Minibinder variants against sporulation protein YqfC

The target is sporulation protein YqfC from Eubacteriales.

Target sequence: MAIKDELLFDFAINMPRALVSGNTVILDNVKKLVLLSGGQIIVHNGQRFTSVVGKNLVIKELKDERMLITGDLEQLQFYGTLQEDKD

Starting binder sequence: SEVAKKVGRRAYEAGLMSEQDYRTILRFIKNGIRLEIDLKDVRKVVKYGRKIIANPYDEEVQEEVAFKIIMILVRILNQ

Here is the predicted structure of the unmutated complex.
């Protein structure tokens, strides 16, 4: 078993994945849309959430639970829950 | 935007949504959509949005897309 596979297993279980390139964001494992505006998009990744904050955000494509977003990305945040102050 | 507001008003006047749904749709147009949408409906919204991108200056396409998206949202609001 390659060490890469073991590390990916841990990260894939515990974190959503995102790829950022220029003015493009690709989100994996998207199950539901929670919030859509020009300034923020929030999706549900099963038991986790992903928040994309920026300007002129547009969903360009959704295939196989993979969402393509364009716009000026300012912040990308991952939550286990929507409560940031819970320990 | 102005196209979505016009289409929403026409749909309300045609009896296709309640006054409460109409008020909610207006709020979504102004402030963004705040509604849990299952993936099957998200795919439809994205598909319709791509039609606008392919036809960016065609008002009839914009109105058609706005109507389809608004009616999807109204259906979800009444589930």
């Amino acid at each position: 078993m390659a060490i890469k596979d073991e590390l990916l297993f841990d990260f894939a279980i515990n974190m959503p994945r995102a790829l950022v390139s220029g003015n493009t964001v690709i989100l994996d494992n998207v199950k539901k849309l929670v919030l859509l505006s020009g300034g923020q998009i929030i999706v549900h990744n099963g038991q986790r959430f992903t928040s994309v904050v920026g300007k002129n955000l547009v969903i360009k494509e959704l295939k196989d639970e993979r969402m393509l977003i364009t716009g000026d990305l300012e912040q990308l945040q991952f939550y286990g829950t929507l409560q940031e102050d819970k320990d | 935007s102005e196209v979505a507001k016009k289409v929403g008003r026409r749909a309300y006047e045609a009896g296709l949504m309640s006054e409460q749904d109409y008020r909610t749709i207006l709020r979504f147009i102004k402030n963004g959509i705040r509604l849990e949408i299952d993936l099957k409906d998200v795919r439809k919204v994205v598909k319709y949005g791509r039609k606008i991108i392919a036809n960016p200056y065609d008002e009839e396409v914009q109105e058609e897309v706005a109507f389809k998206i608004i009616m999807i949202l109204v259906r979800i609001l009444n589930q």

Every structure and effect described here is computed rather than measured.

The first round places D38→I in a loop of the binder, with a probable impairment of binding as the predicted result. Neither this variant nor the starting design is placed reliably on the target, so contacts cannot explain the difference. The starting design remains the current lead.

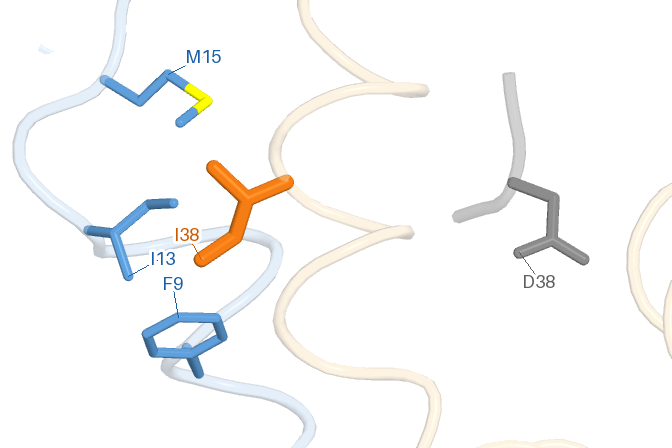
D38→I near target F9, I13 and M15, with the old binder laid onto the new pose, the old side chain gray, the new one orange and target residues blue. In every panel, a dashed line is a polar contact in that particular model; the text counts only contacts that most of the models share.

For L39→F, in the binder's third helix, the predicted binding outcome against the current lead is a loss. Again neither design has a trustworthy pose to interpret, and leucine stays.

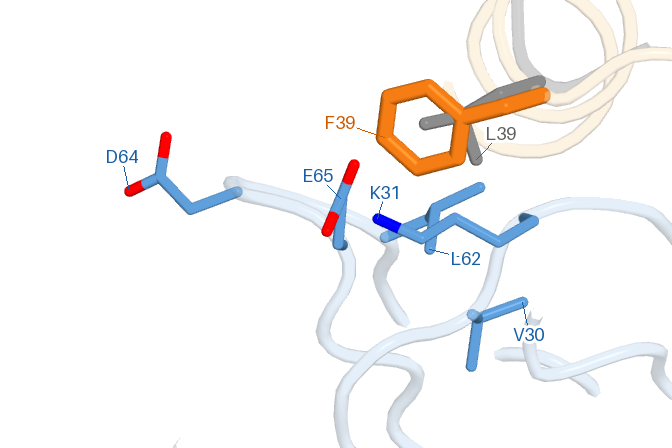
L39→F with target V30, K31, L62, D64 and E65.

Binding is next computed for the loop mutation I37→M, and the result is a gain over the current lead. A well-defined complex now appears, in which binder M37 forms a backbone-to-backbone hydrogen bond with target L33 and also rests against that residue. Methionine lacks isoleucine's branch next to the backbone, which may help the loop settle along the target strand. This variant becomes the current lead.

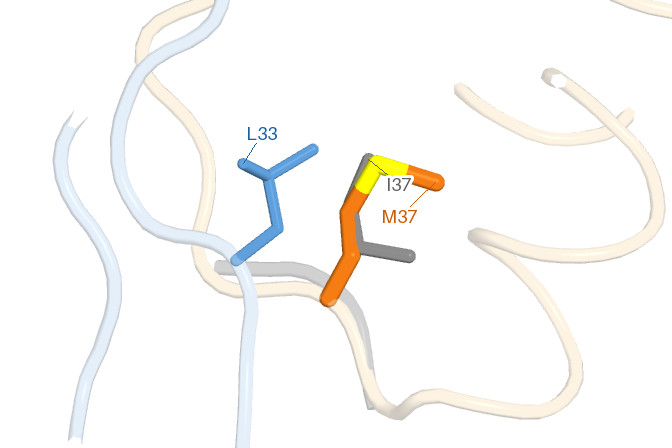
I37→M with target L33.

With L39→I in place, the binder is expected to bind less well. In the current lead, L39 nestles among target V30, K31, L62 and E65, whereas the isoleucine variant has no dependable placement. The two side chains are equal in size and similarly nonpolar, so shape probably matters here. Leucine is retained.

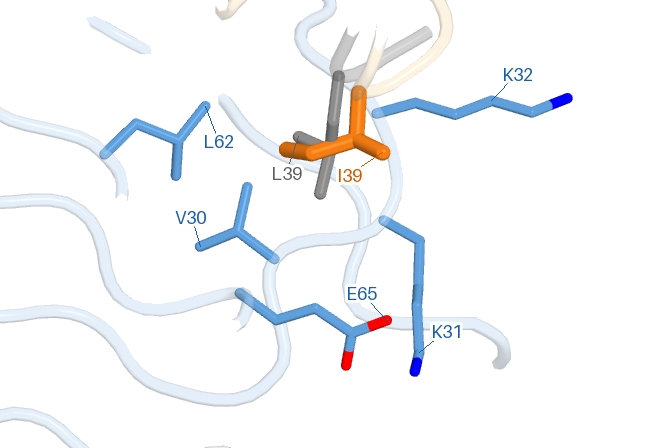
L39→I with target V30, K31, K32, L62 and E65.

D38→Y greatly weakens predicted binding. Binder D38 forms a salt bridge with target K32, and with tyrosine the pose becomes uncertain. Both replacements tried here remove the negative charge, which suggests that an acidic partner for the lysine is worth more than added hydrophobic surface. Aspartate stays.

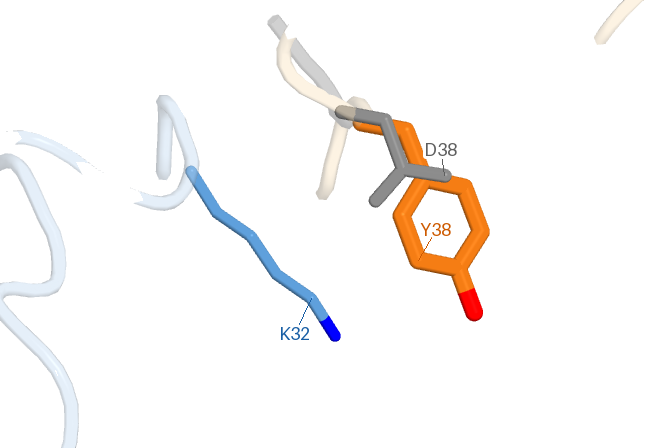
D38→Y with target K32.

The V42→F variant shows sharply reduced binding in the prediction. From the third helix, binder V42 contacts target L33 and L62, but the variant cannot be placed with confidence. An aromatic ring is probably too large for the space between the helix and these leucines, and the mutation is dropped.

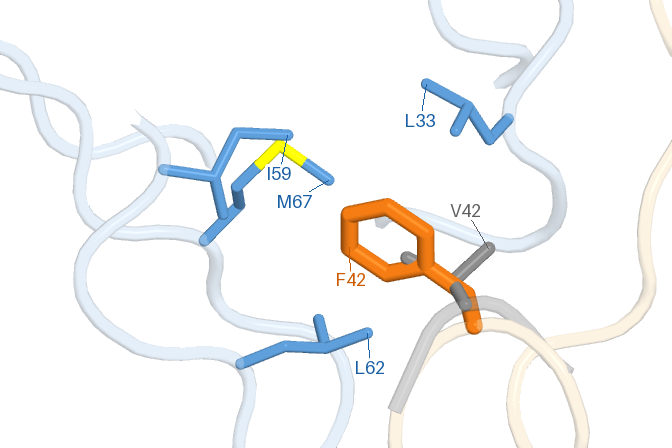
V42→F with target L33, I59, L62 and M67.

For I33→M, the prediction is a large impairment. Binder I33, in the loop, hydrogen-bonds through its backbone to that of target L36 and leans against the same residue. With methionine no reliable complex remains. The stiffer, branched isoleucine may help hold this stretch in an extended shape, and it is kept.

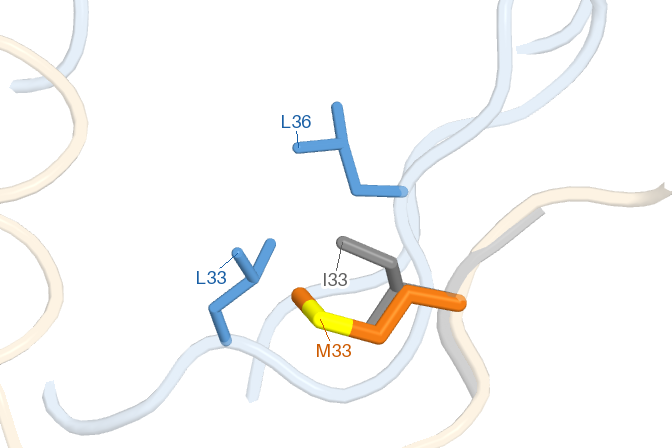
Binder I33→M with target L33 and L36.

Relative to the current lead, the computed outcome for G32→N is a heavy loss of binding. Binder G32 only grazes target L36 and S37, yet replacing it leaves the pose unresolved. Such slight contact explains little, though the loop may need glycine's backbone freedom or lack room for a side chain. Glycine remains.

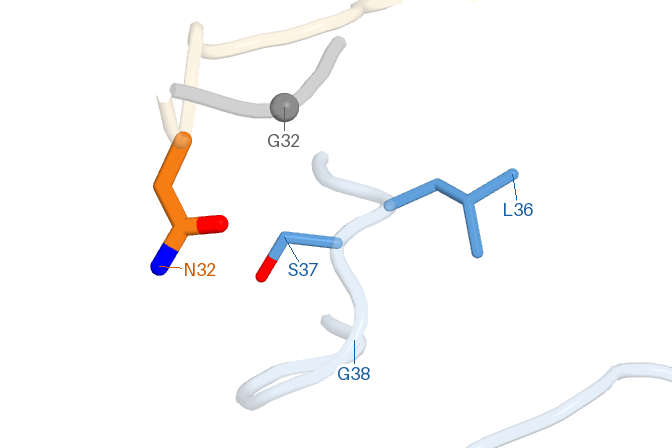
G32→N with target L36, S37 and G38.

When binding is modelled for R50→L, the result is a gain over the current lead. Binder R50, in the third helix, only brushes target K60 and E61, while leucine packs against K60. The likely benefit is a nonpolar partner for the lysine's hydrocarbon stem, together with removal of a positive charge close to another. The mutation joins I37→M in the current lead.

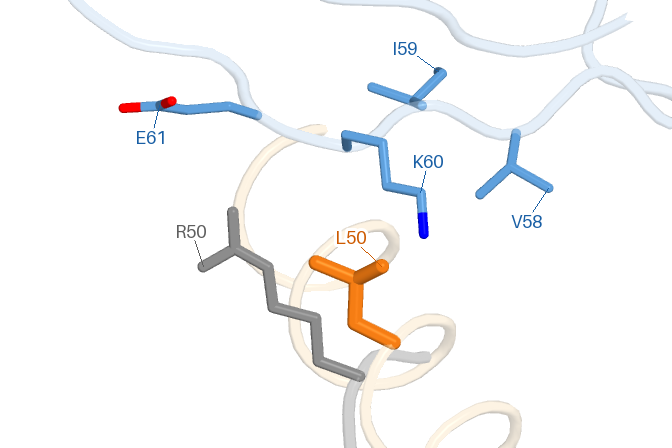
R50→L with target V58, I59, K60 and E61.

Carrying I53→F, the binder is predicted to bind worse. This third-helix position trades a marginal contact with target V58 for an equally marginal one with K60, and binder E36 stops packing on target K32. The ring seems to disturb the fit without adding useful contact, so it is not kept.

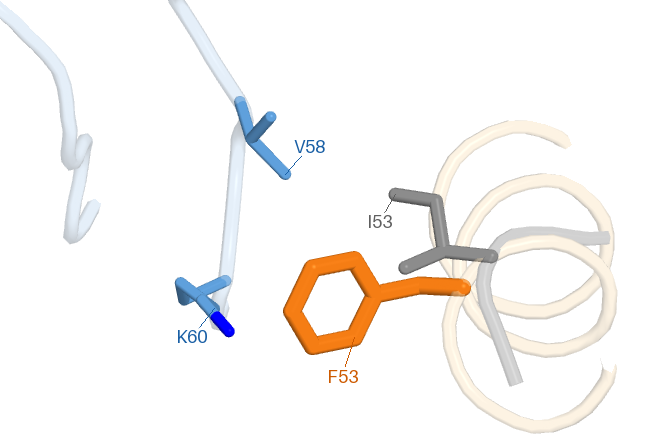
I53→F with target V58 and K60.

V45→F, also in the third helix, weakens modelled binding. Phenylalanine, like valine, scarcely reaches target L36, while binder I33 loses its packing on that residue. The added bulk may shift the neighbouring binder loop. The current lead is unchanged.

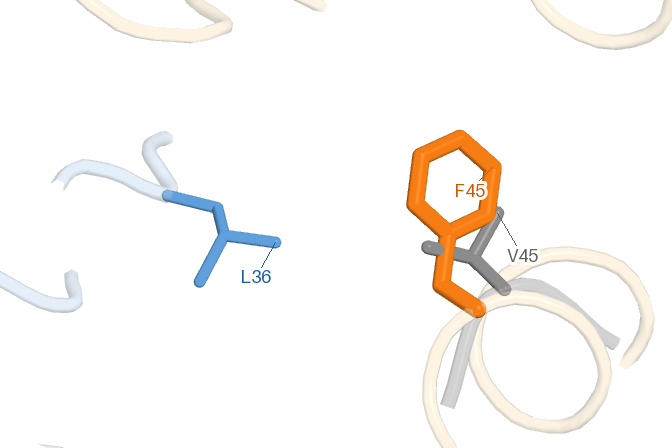
V45→F with target L36.

The M37→V variant shows much lower predicted binding. Methionine's backbone bond and packing with target L33 give way to an uncertain pose. Valine branches next to the backbone just as the original isoleucine does, supporting the inference that this position prefers a longer, unbranched chain. Methionine is retained.

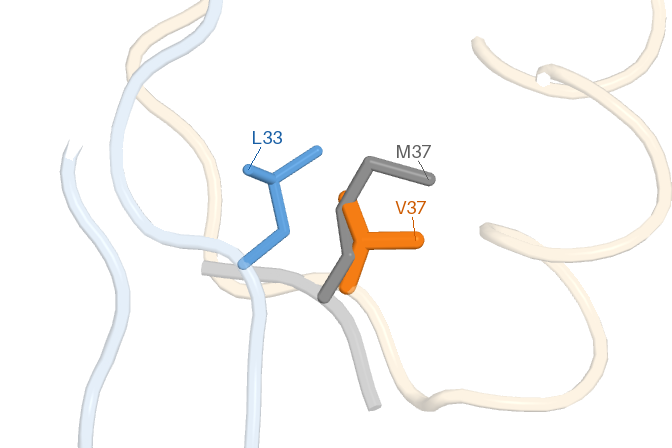
M37→V with target L33.

R34→L, in the binder loop, registers in the prediction as a severe impairment. Both arginine and leucine lie against target L35, so the contacts do not account for the drop. A nonpolar neighbour on the target evidently does not guarantee that a nonpolar replacement helps. Arginine stays.

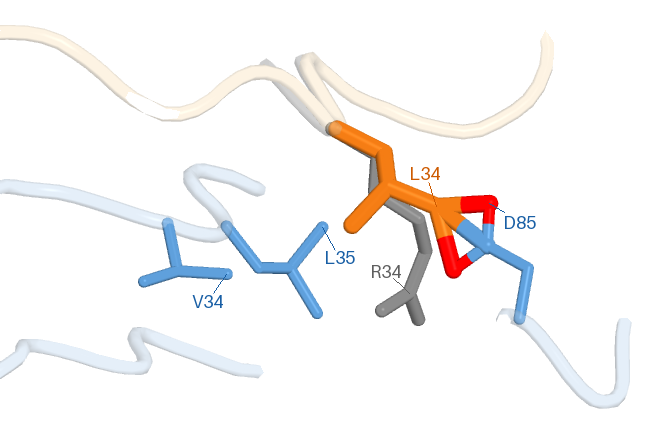
Binder R34→L with target V34, L35 and D85.

The expected binding outcome for I33→L, compared with the current lead, is a loss. The binder's new leucine preserves the backbone hydrogen bond with target L36 but no longer packs against it. Together with the methionine result, this suggests that isoleucine's shape matters more than hydrophobicity alone. The mutation is set aside.

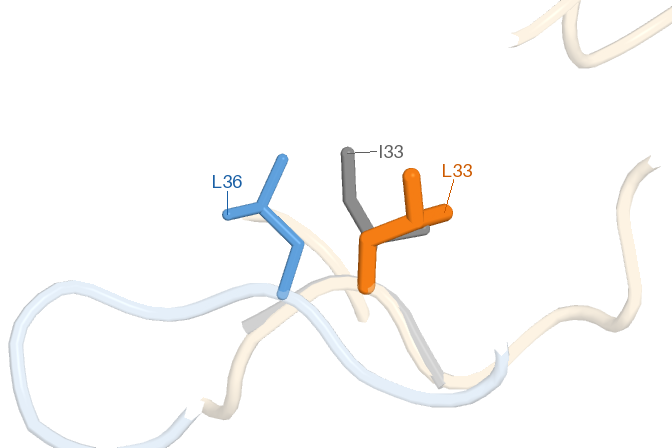
Binder I33→L with target L36.

Binding is computed for V45→K, and the result is a large loss relative to the current lead. Valine makes only glancing contact with target L36, and the lysine variant has no credible pose. Since phenylalanine also fares worse, a compact nonpolar residue may be needed to support the binder's own structure here. Valine remains.

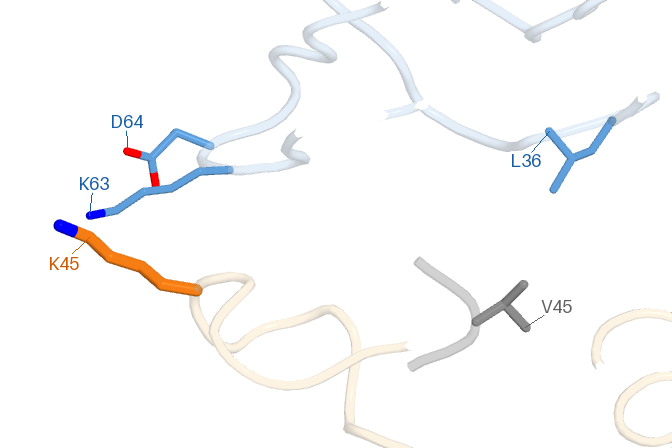
V45→K with target L36, K63 and D64, the variant laid onto the earlier design's pose.

With V42→A in place, the binder is predicted to bind far better. Valine contacts target L33 and L62, and alanine keeps only L33, but neighbouring binder R43 gains a hydrogen bond to the backbone of target L62. A smaller side chain plausibly lets the helix sit closer, consistent with the poor result for phenylalanine. Binder I33 also loses its packing on target L36, so that contact appears dispensable in this setting. The variant becomes the current lead.

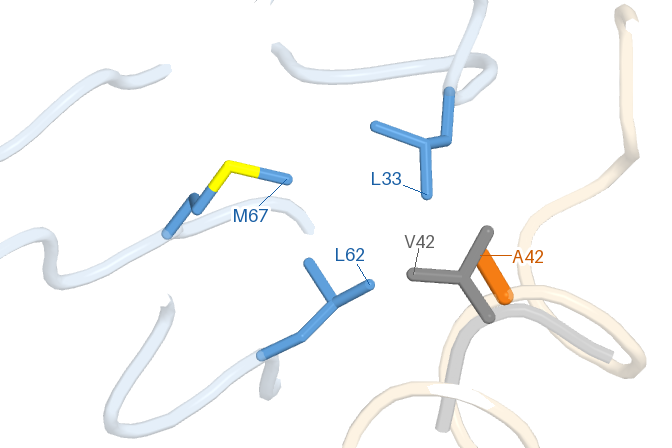
V42→A with target L33, L62 and M67.

E36→V leaves predicted binding essentially unchanged. In the binder loop, glutamate both packs against target K32 and forms a salt bridge with it. Valine gives up the charge pair but touches both K32 and V34 of the target, so the new nonpolar contact may offset the loss. The current lead keeps glutamate.

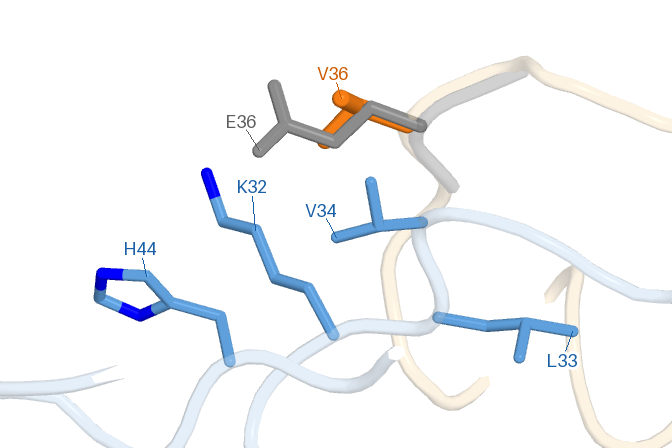
E36→V with target K32, L33, V34 and H44.

The best design overall carries I37→M, R50→L and V42→A. It has a confidently modelled interface and ranks far above the start in predicted binding.

Final binder sequence: SEVAKKVGRRAYEAGLMSEQDYRTILRFIKNGIRLEMDLKDARKVVKYGLKIIANPYDEEVQEEVAFKIIMILVRILNQ

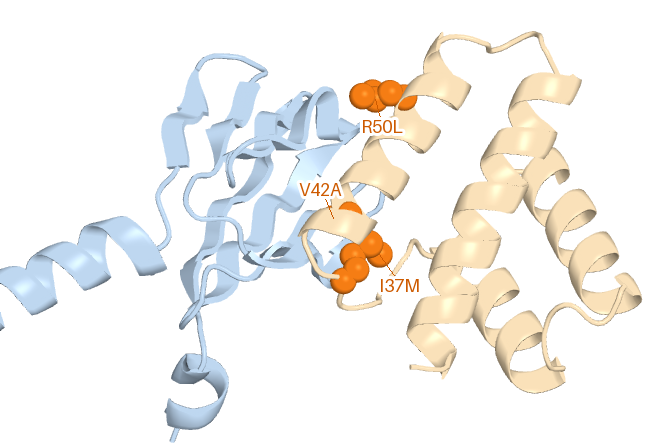
The whole final complex, with the target pale blue, the binder pale orange and the side chains that differ from the start as orange spheres.

Against this target, the predictions favor a binder that lays a loop along a target strand, pairing the backbones of binder I33, L35 and M37 with those of target L36, V34 and L33, respectively. Within that loop they prefer glycine at 32, isoleucine at 33, arginine at 34, unbranched methionine at 37 and an acidic residue at 38 facing target K32. Binder position 36 accepts either glutamate or valine.

The binder's third helix supplies the rest of the interface. The predictions favor leucine at 39 among target V30, K31, L62 and E65, a very small residue at 42 beside the R43 hydrogen bond to target L62, and nonpolar leucine at 50 against target K60. Binder V46 and I53 extend the nonpolar contact to target I59 and V58. The changes to avoid, on these predictions, are phenylalanine at binder positions 39, 42, 45 or 53, lysine at 45, loss of the charge at 38, and seemingly conservative swaps that alter branching at 33, 37 or 39.